# Fitting a minibinder to a DUF1934 protein

How do you hold on to a surface where greasy side chains are interleaved with polar ones? A binder has to cover the hydrophobic groups without stripping water from polar groups that then find no partner. That is the problem posed by this site, made mostly of strands and loops, on a DUF1934 domain-containing protein from Thermoanaerobacteraceae.

Target sequence: MKKALITVKGTQRNAQNETDTIELITEGEFLKKGEYYYIKYEESELSGLDKTTTTLKVGEDSVVLMRFGDNQSKMIFEKDIRHESSYMTPYGNIMLGVKSDEINVCFTENGGELKLKYAVDLDEKVVSDNELYLTVREVN

Starting 64-residue binder: MVTIIIRGADSEEVYEVPKDDALDVLMEGVAEAWKSYSELEVTFEEDGEVETWVFTQNGIRRKR

Predicted structure:
Amino acid sequence: MKKALITVKGTQRNAQNETDTIELITEGEFLKKGEYYYIKYEESELSGLDKTTTTLKVGEDSVVLMRFGDNQSKMIFEKDIRHESSYMTPYGNIMLGVKSDEINVCFTENGGELKLKYAVDLDEKVVSDNELYLTVREVN
Amino acid sequence: MVTIIIRGADSEEVYEVPKDDALDVLMEGVAEAWKSYSELEVTFEEDGEVETWVFTQNGIRRKR
Repeated sequence: MKKALITVKGTQRNAQNETDTIELITEGEFLKKGEYYYIKYEESELSGLDKTTTTLKVGEDSVVLMRFGDNQSKMIFEKDIRHESSYMTPYGNIMLGVKSDEINVCFTENGGELKLKYAVDLDEKVVSDNELYLTVREVN
Repeated sequence: MVTIIIRGADSEEVYEVPKDDALDVLMEGVAEAWKSYSELEVTFEEDGEVETWVFTQNGIRRKR
């Protein structure tokens, strides 16, 4: 994988129409393999994901996000299709639904950008509307 | 019996439930709280042991 500068901006809007934004700029890794782009970076304490590695597998019409370490989850983004994601707790896993309204992918071997718009639900009750904006710029 | 305390920025909800119901009550309480708050501190108390966790929709972890 190639070294890259990765910017991540996450925006979450709750039911009271209040927004929360988290931004991360970090060095990570980027690779094109076949028809997929792979992105890997370390999260930070400021994002609430300390000691967590995030990987993305980016296809033309879908994105798989996986987290490893202290936070373990898998999120599948596919336009208009609901997928469940899991979060570990002391009494078992919480299963959240993710339904994506928008997946925009614009990458080359040298980097690019990704935008996701999606709703999160718990037990099919929507709790937030979210955006993830990620950019990748090859270093050197 | 377990006690689950769900705290937002200016709220606190306390649930005392049998252990077999804990996950379901946690899910309902977190879903309701996430409608108003993006980050929650959730405290679990069972048999004198107390743990505090941070719950966001981007990750869930034990607080040190």

All structures here are computer models, and all binding effects are predicted from them rather than measured. Each mutant is made from, and compared with, the best design so far, which I call the baseline.

## The binder's hairpin loop and helix

The first mutant changes Gln57 to Thr and Gly59 to Thr. Gln57 hydrogen-bonds to target Gln12, Ser128 and, through its backbone, Tyr87, and also touches Val120. Gly59 only grazes target Leu49, Asn71 and Tyr87. The pair seems not to matter for predicted binding, so the baseline stays. Thr57 keeps the target's Gln12 bond and Val120 contact, while Thr59 meets target Leu49 and bonds to Asn71. Gains and losses may simply cancel.

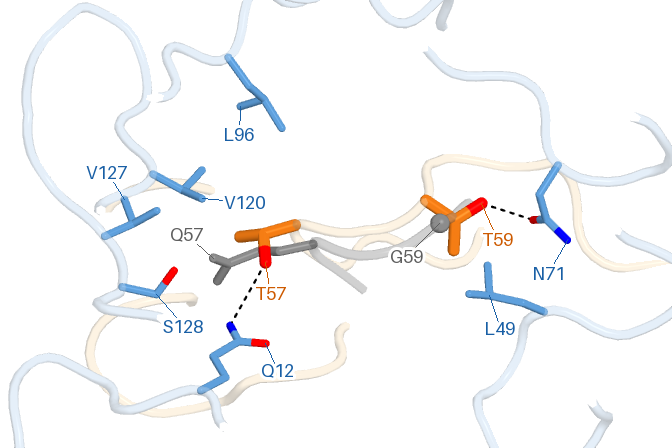
Gln57 to Thr and Gly59 to Thr, with old side chains gray, new ones orange, and target residues including Gln12, Leu49 and Asn71 blue. These views use one predicted model apiece and draw its polar contacts as dashes; only those that persist from model to model count as bonds in the text.

Next come Leu23 to Val and Gln57 to His. Leu23, on the helix, lies against target Tyr91 and Gly92, and Gln57 has the contacts just described. Scoring this mutant suggests far poorer predicted binding, and it is dropped. The model cannot place it reliably, so there are no new contacts to read, and either mutation could be responsible.

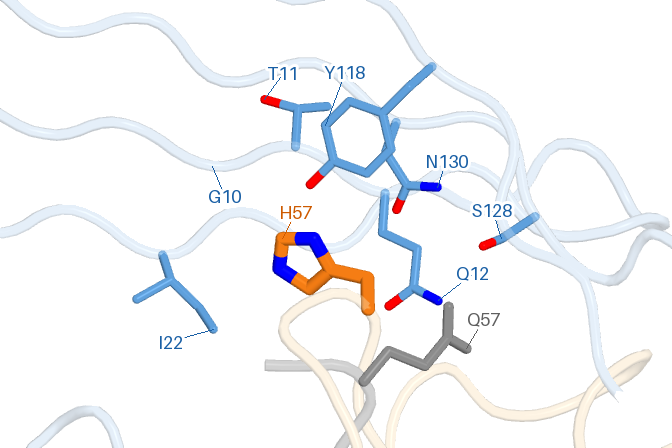
Gln57 to His, near target Gly10, Thr11, Gln12 and Ile22.

Ala22 to Phe enlarges a helix residue that rests against target Tyr91. For this variant, we'd expect binding to be much weaker than the baseline's. No trustworthy bound arrangement emerges. The likely reason is that a phenyl ring cannot fit where a methyl group meets the target loop, and Ala22 stays.

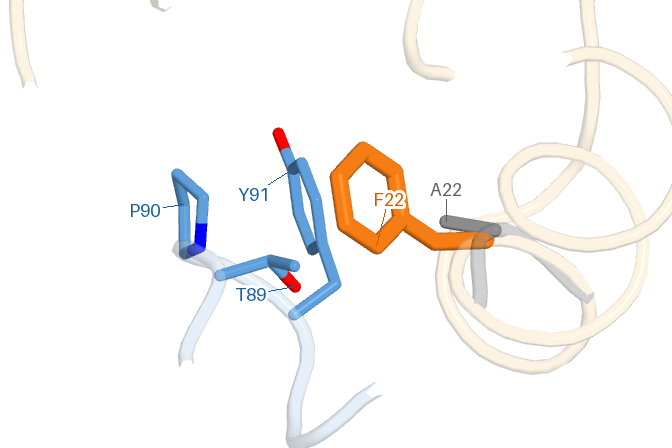
Ala22 to Phe, laid onto the baseline's pose beside target Thr89, Pro90 and Tyr91.

## The helix face and the loop beyond it

Now take Leu26 to Phe with Ser38 to Phe. Leu26, on the helix, touches target Thr89, while Ser38, in the following loop, sits against target Asp20 and hydrogen-bonds to it. Swapping in both rings is predicted to give a stronger binder, and this becomes the baseline.

Phe26 meets target Ile94, and Phe38 spreads across target Gln12, Asn14, Glu18, Thr19 and Asp20. Even polar residues offer methylene groups and flat amides for a ring to lie on, which may repay the lost hydrogen bond. The whole binder also shifts: Trp34 reaches target Val120, Glu51 replaces Phe44 and Trp53 against target Pro90, and Gln57 loses its bond to target Gln12. Neither mutation can take sole credit.

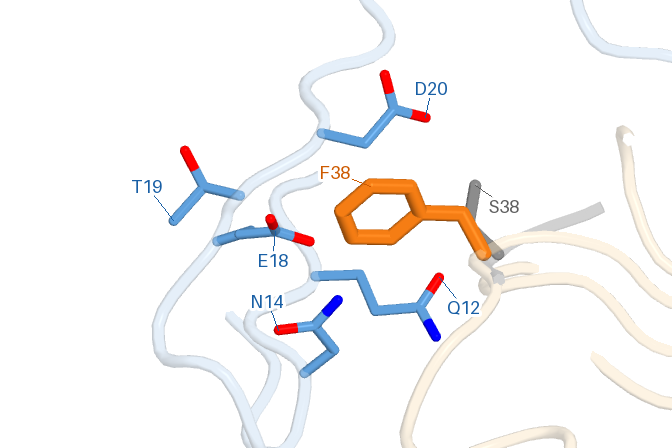
Ser38 to Phe, with target Gln12, Asn14, Glu18, Thr19 and Asp20.

The next mutant pairs Trp34 to Val with Gln57 to Ala. Trp34 covers target Leu96, Val120, Leu122 and Val127. Gln57 now lies against target Gly10, Gln12 and Ile22 and bonds to the backbone of Thr11 and Asp20. With both shortened, the binder may well bind far less avidly, by the prediction, so neither is kept. Its position on the target becomes uncertain, plausibly because hydrophobic cover and polar anchoring go at once.

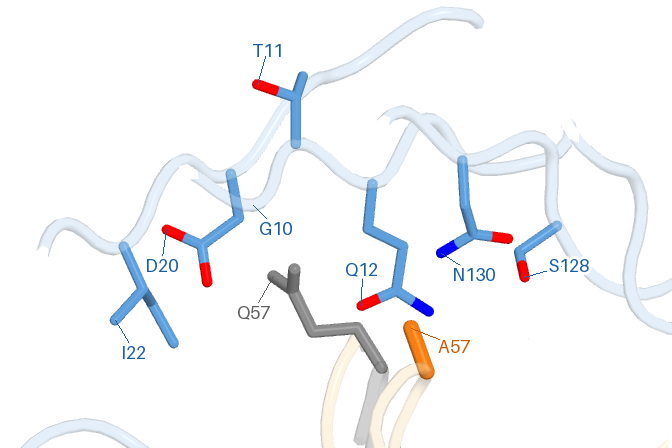
Gln57 to Ala, near target Thr11, Gln12, Asp20 and Ile22.

Leu23 to Ala and Lys35 to Thr alter opposite ends of the helix. Leu23 touches target Tyr91, Gly92 and Asn93. Lys35 touches target Ala15 and Val127 and shares a backbone-to-backbone hydrogen bond with Ala15. With these applied, modelled binding is sharply reduced, and the baseline holds. Ala23 hardly reaches target Tyr91, while Thr35 keeps the backbone bond but stops packing against target Ala15. Lost packing probably outweighs a new salt bridge from binder Glu32 to target Lys125.

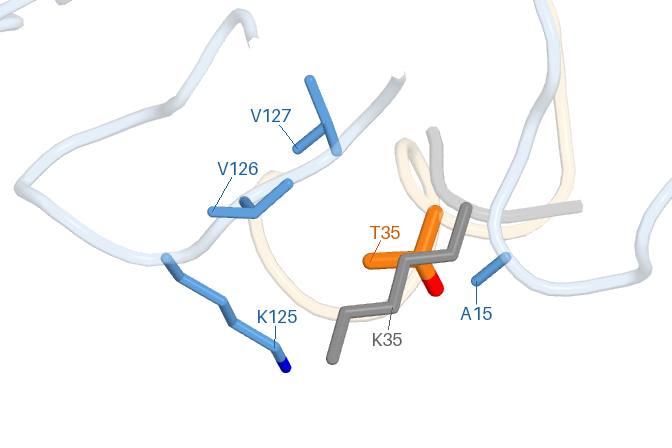
Lys35 to Thr, with target Ala15, Lys125, Val126 and Val127.

Phe38 to Met and Asn58 to Gln are both loop mutations. Phe38 covers the target patch around Asn14 and Asp20, and Asn58 touches target Leu49 and Arg67, bonding to the latter through both backbone and side chain. The pair seems to hurt predicted binding and is set aside. Met38 reaches the same residues as the ring, but Gln58 retains only the backbone bond to target Arg67 and the Leu49 contact. A looser hold on that arginine, or methionine's flexibility, could explain it.

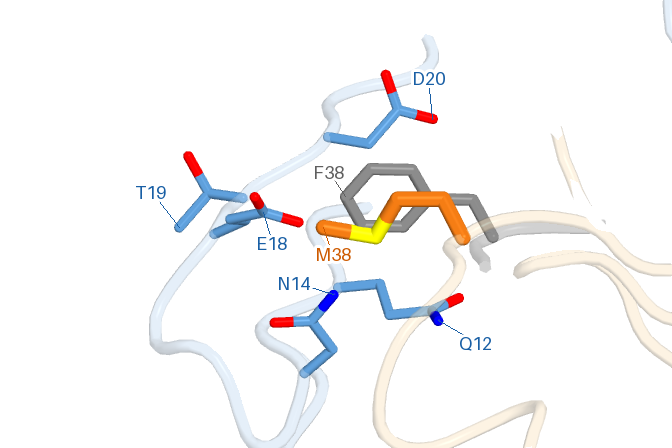
Phe38 to Met, with target Gln12, Asn14 and Glu18 through Asp20.

Lys35 to Arg, on its own, changes the residue lying against target Ala15 and Val127. Scoring it suggests better binding in the model, and Arg35 joins the baseline. It preserves lysine's contacts and adds a hydrogen bond to the backbone of target Val126. Since the charge is unchanged, the gain probably comes from the guanidinium group's reach and extra hydrogen-bond donors.

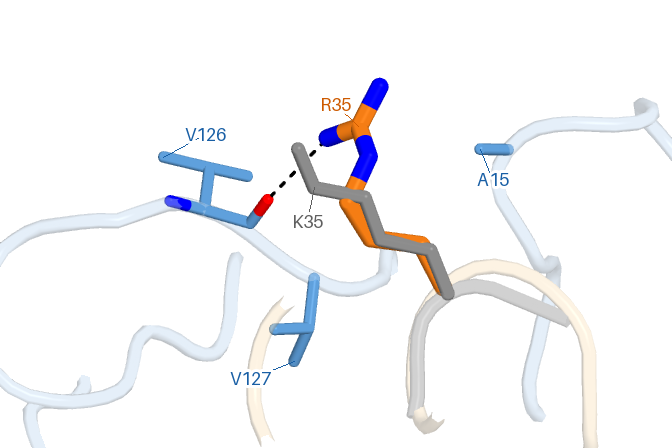
Lys35 to Arg, with target Ala15, Val126 and Val127.

## The binder's strands and their neighbours

Consider Glu51 to Ile with Asn58 to Asp. Glu51, on a strand, touches target Pro90. Asn58 touches target Leu49 and bonds through its backbone to Arg67. Here we'd expect binding far weaker than the baseline's, so both are discarded. The model finds no dependable placement, leaving the cause open. An acid near target Arg67 looks attractive on paper, but partly burying a carboxylate can cost more than it returns.

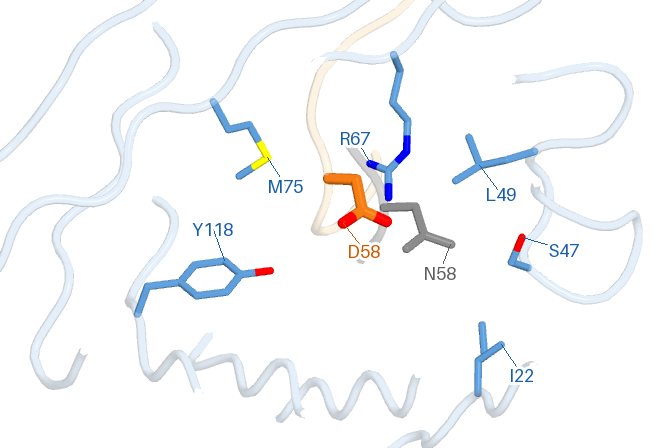
Asn58 to Asp, near target Ser47, Leu49 and Arg67.

Ala31 to Val comes with Phe44 to Leu. Ala31, on the helix, faces target Leu122 and Lys125, and Phe44, on a strand, meets target Tyr91. Swapping these in is predicted to leave a stronger binder, and both carry forward. Val31 additionally reaches target Val127, Leu44 still meets target Tyr91, and the backbone of binder Ser36 bonds to target Asn14. Fuller packing under the helix is a plausible reason, though the two mutations are not separated.

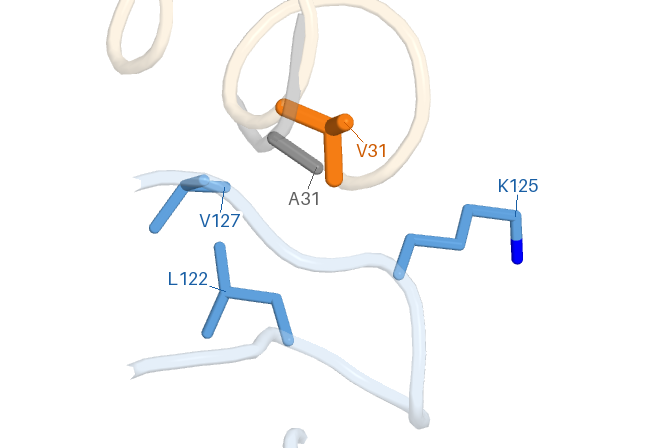
Ala31 to Val, with target Leu122, Lys125 and Val127.

Another mutant combines Val31 to Ala with Phe38 to Pro. Val31 touches target Leu122, Lys125 and Val127, while Phe38 covers its polar patch. On the prediction, the binder may well bind much less avidly, and the baseline is unchanged. Ala31 loses target Val127, and Pro38 touches only target Asp20. Both positions cover less of the target, and proline may also strain the loop.

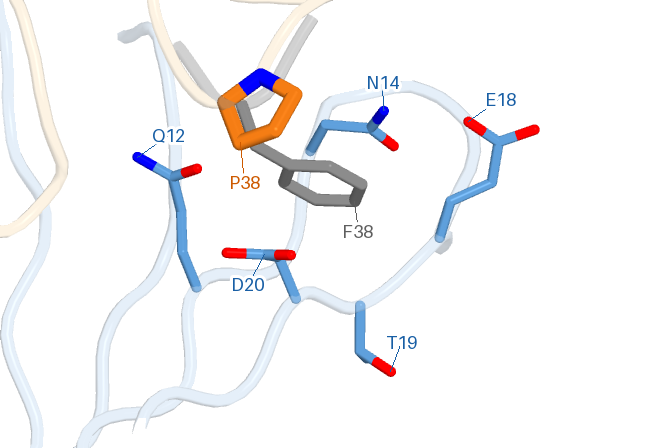
Phe38 to Pro, with target Gln12, Asn14, Glu18, Thr19 and Asp20.

Leu23 to Val and Arg35 to Thr return to the helix ends, where Leu23 meets target Tyr91 and Gly92, and Arg35 engages target Ala15, Val126 and Val127. With these applied, computed binding is greatly reduced, and neither is retained. No reliable complex is available to inspect. Both replacements are shorter and beta-branched, so they could cost reach as well as helix stability.

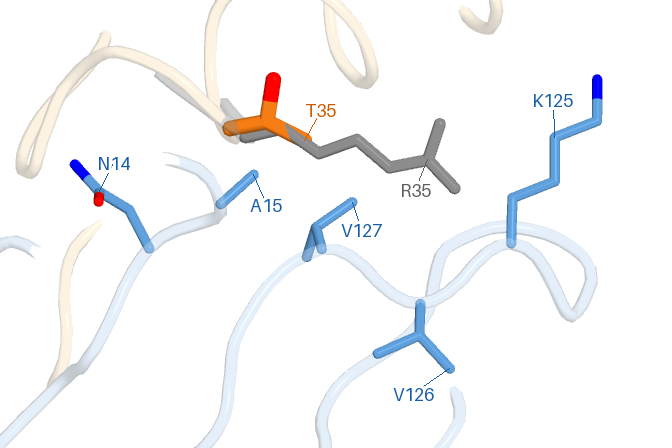
Arg35 to Thr, near target Ala15, Val126 and Val127.

Leu23 to Ile and Leu44 to Ala change two residues touching target Tyr91, with Leu23 also on target Gly92. This combination seems to hurt modelled binding, so both leucines stay. The new residues keep the same partners, which explains little. Elsewhere, binder Glu46 loses its hydrogen bond to target Tyr91, and binder Trp53 trades target Tyr87 and Met88 for Pro90, suggesting that the binder's sheet settles less favorably.

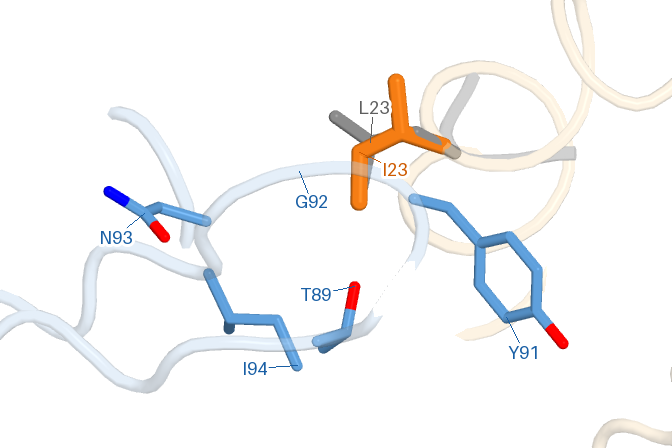
Leu23 to Ile, near target Tyr91, Gly92 and Ile94.

## Around target Tyr87, Ile94 and Gln12

Gln57 to His is now paired with Ile60 to Ala. Gln57 touches target Gly10, Gln12 and Ile22 and bonds to the Thr11 backbone. Ile60, on a strand, rests on target Tyr87 and Leu96. Scoring the pair suggests much poorer predicted binding, and the baseline stands. His57 hydrogen-bonds to target Asp20 instead, and Ala60 scarcely reaches either of isoleucine's partners. A hydrophobic gap, the lost backbone bond, or both could be at fault.

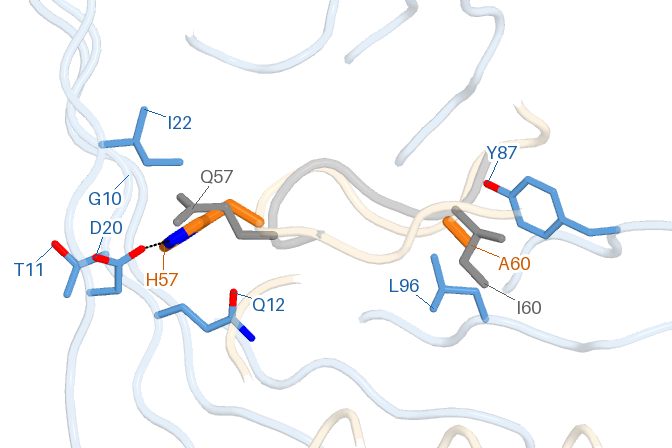
Gln57 to His and Ile60 to Ala, near target Thr11, Asp20, Tyr87 and Leu96.

Met27 to Ile and Ser36 to Glu both fall on the helix. Met27 touches target Ile94, Leu122 and Asp123, and Ser36 bonds through its backbone to target Asn14. For this variant, we'd expect stronger binding than the baseline's, and it takes over. Ile27 keeps target Ile94 and Asp123 but loses Leu122, while Glu36 keeps the same backbone bond. These contacts do not explain the gain. Isoleucine's lower flexibility or glutamate's greater helix propensity might contribute.

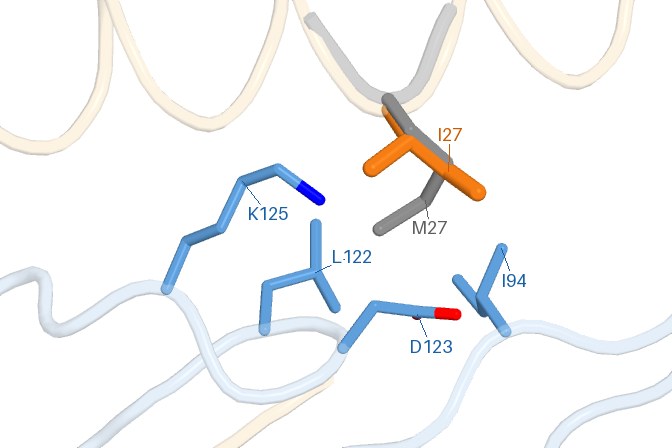
Met27 to Ile, with target Ile94, Leu122, Asp123 and Lys125.

Phe38 to Met comes this time with Phe55 to Tyr. Phe38 still spans its polar patch, and Phe55, on a strand, lies against target Ile94. Swapping in this pair is predicted to leave a far weaker binder, so it is dropped. Met38 again keeps the ring's partners, but Tyr55 almost loses target Ile94. Binder Glu46 also loses its bond to target Tyr91, and binder Trp53 leaves target Tyr87 and Met88. The added hydroxyl may fit poorly in these hydrophobic surroundings, though methionine could share the blame.

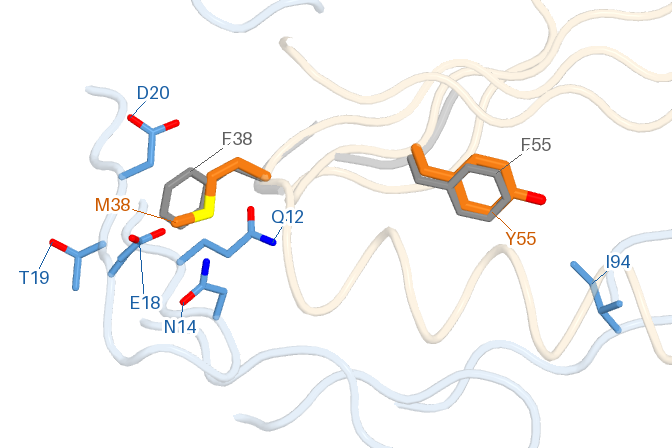
Phe38 to Met and Phe55 to Tyr, near target Gln12, Asn14, Asp20 and Ile94.

## The whole interface

The best design carries Leu26 to Phe, Met27 to Ile, Ala31 to Val, Lys35 to Arg, Ser36 to Glu, Ser38 to Phe and Phe44 to Leu. It is predicted to bind far better than the start, and its interface is modelled with confidence.

Final sequence: MVTIIIRGADSEEVYEVPKDDALDVFIEGVVEAWREYFELEVTLEEDGEVETWVFTQNGIRRKR

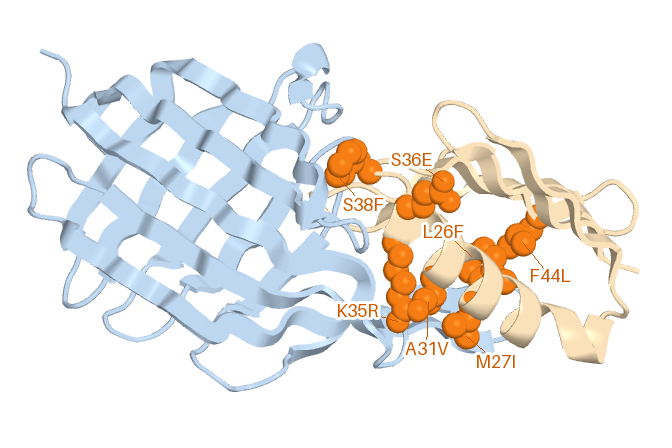
The final complex, with the target pale blue, the binder pale orange, and side chains that differ from the start as orange spheres.

So what does this target want? The predictions favor a hydrophobic helix face, with binder Phe26, Ile27, Val31 and Trp34 covering target Ile94, Leu96, Leu122 and Val127. Around target Tyr91, they favor a small residue at binder position 22, leucines at 23 and 44, and a hydrogen bond from Glu46.

At the polar edge, they favor a flat ring at binder position 38, and Arg35 reaching the target backbone. Binder Gln57 and Asn58 supply further hydrogen bonds, flanked by hydrophobic Phe55 and Ile60, although Thr57 with Thr59 is tolerated in the starting design.

The clearest thing to avoid in the binder is bulk at position 22. The predictions also disfavor mutants that shorten 23, 34, 35 or 60, replace Phe38 or Asn58, or introduce Ala44, Tyr55, His57 or Ala57. Those lessons come from paired mutations, so hold them more loosely than the preferences for Ala22 and Arg35, which rest on single changes.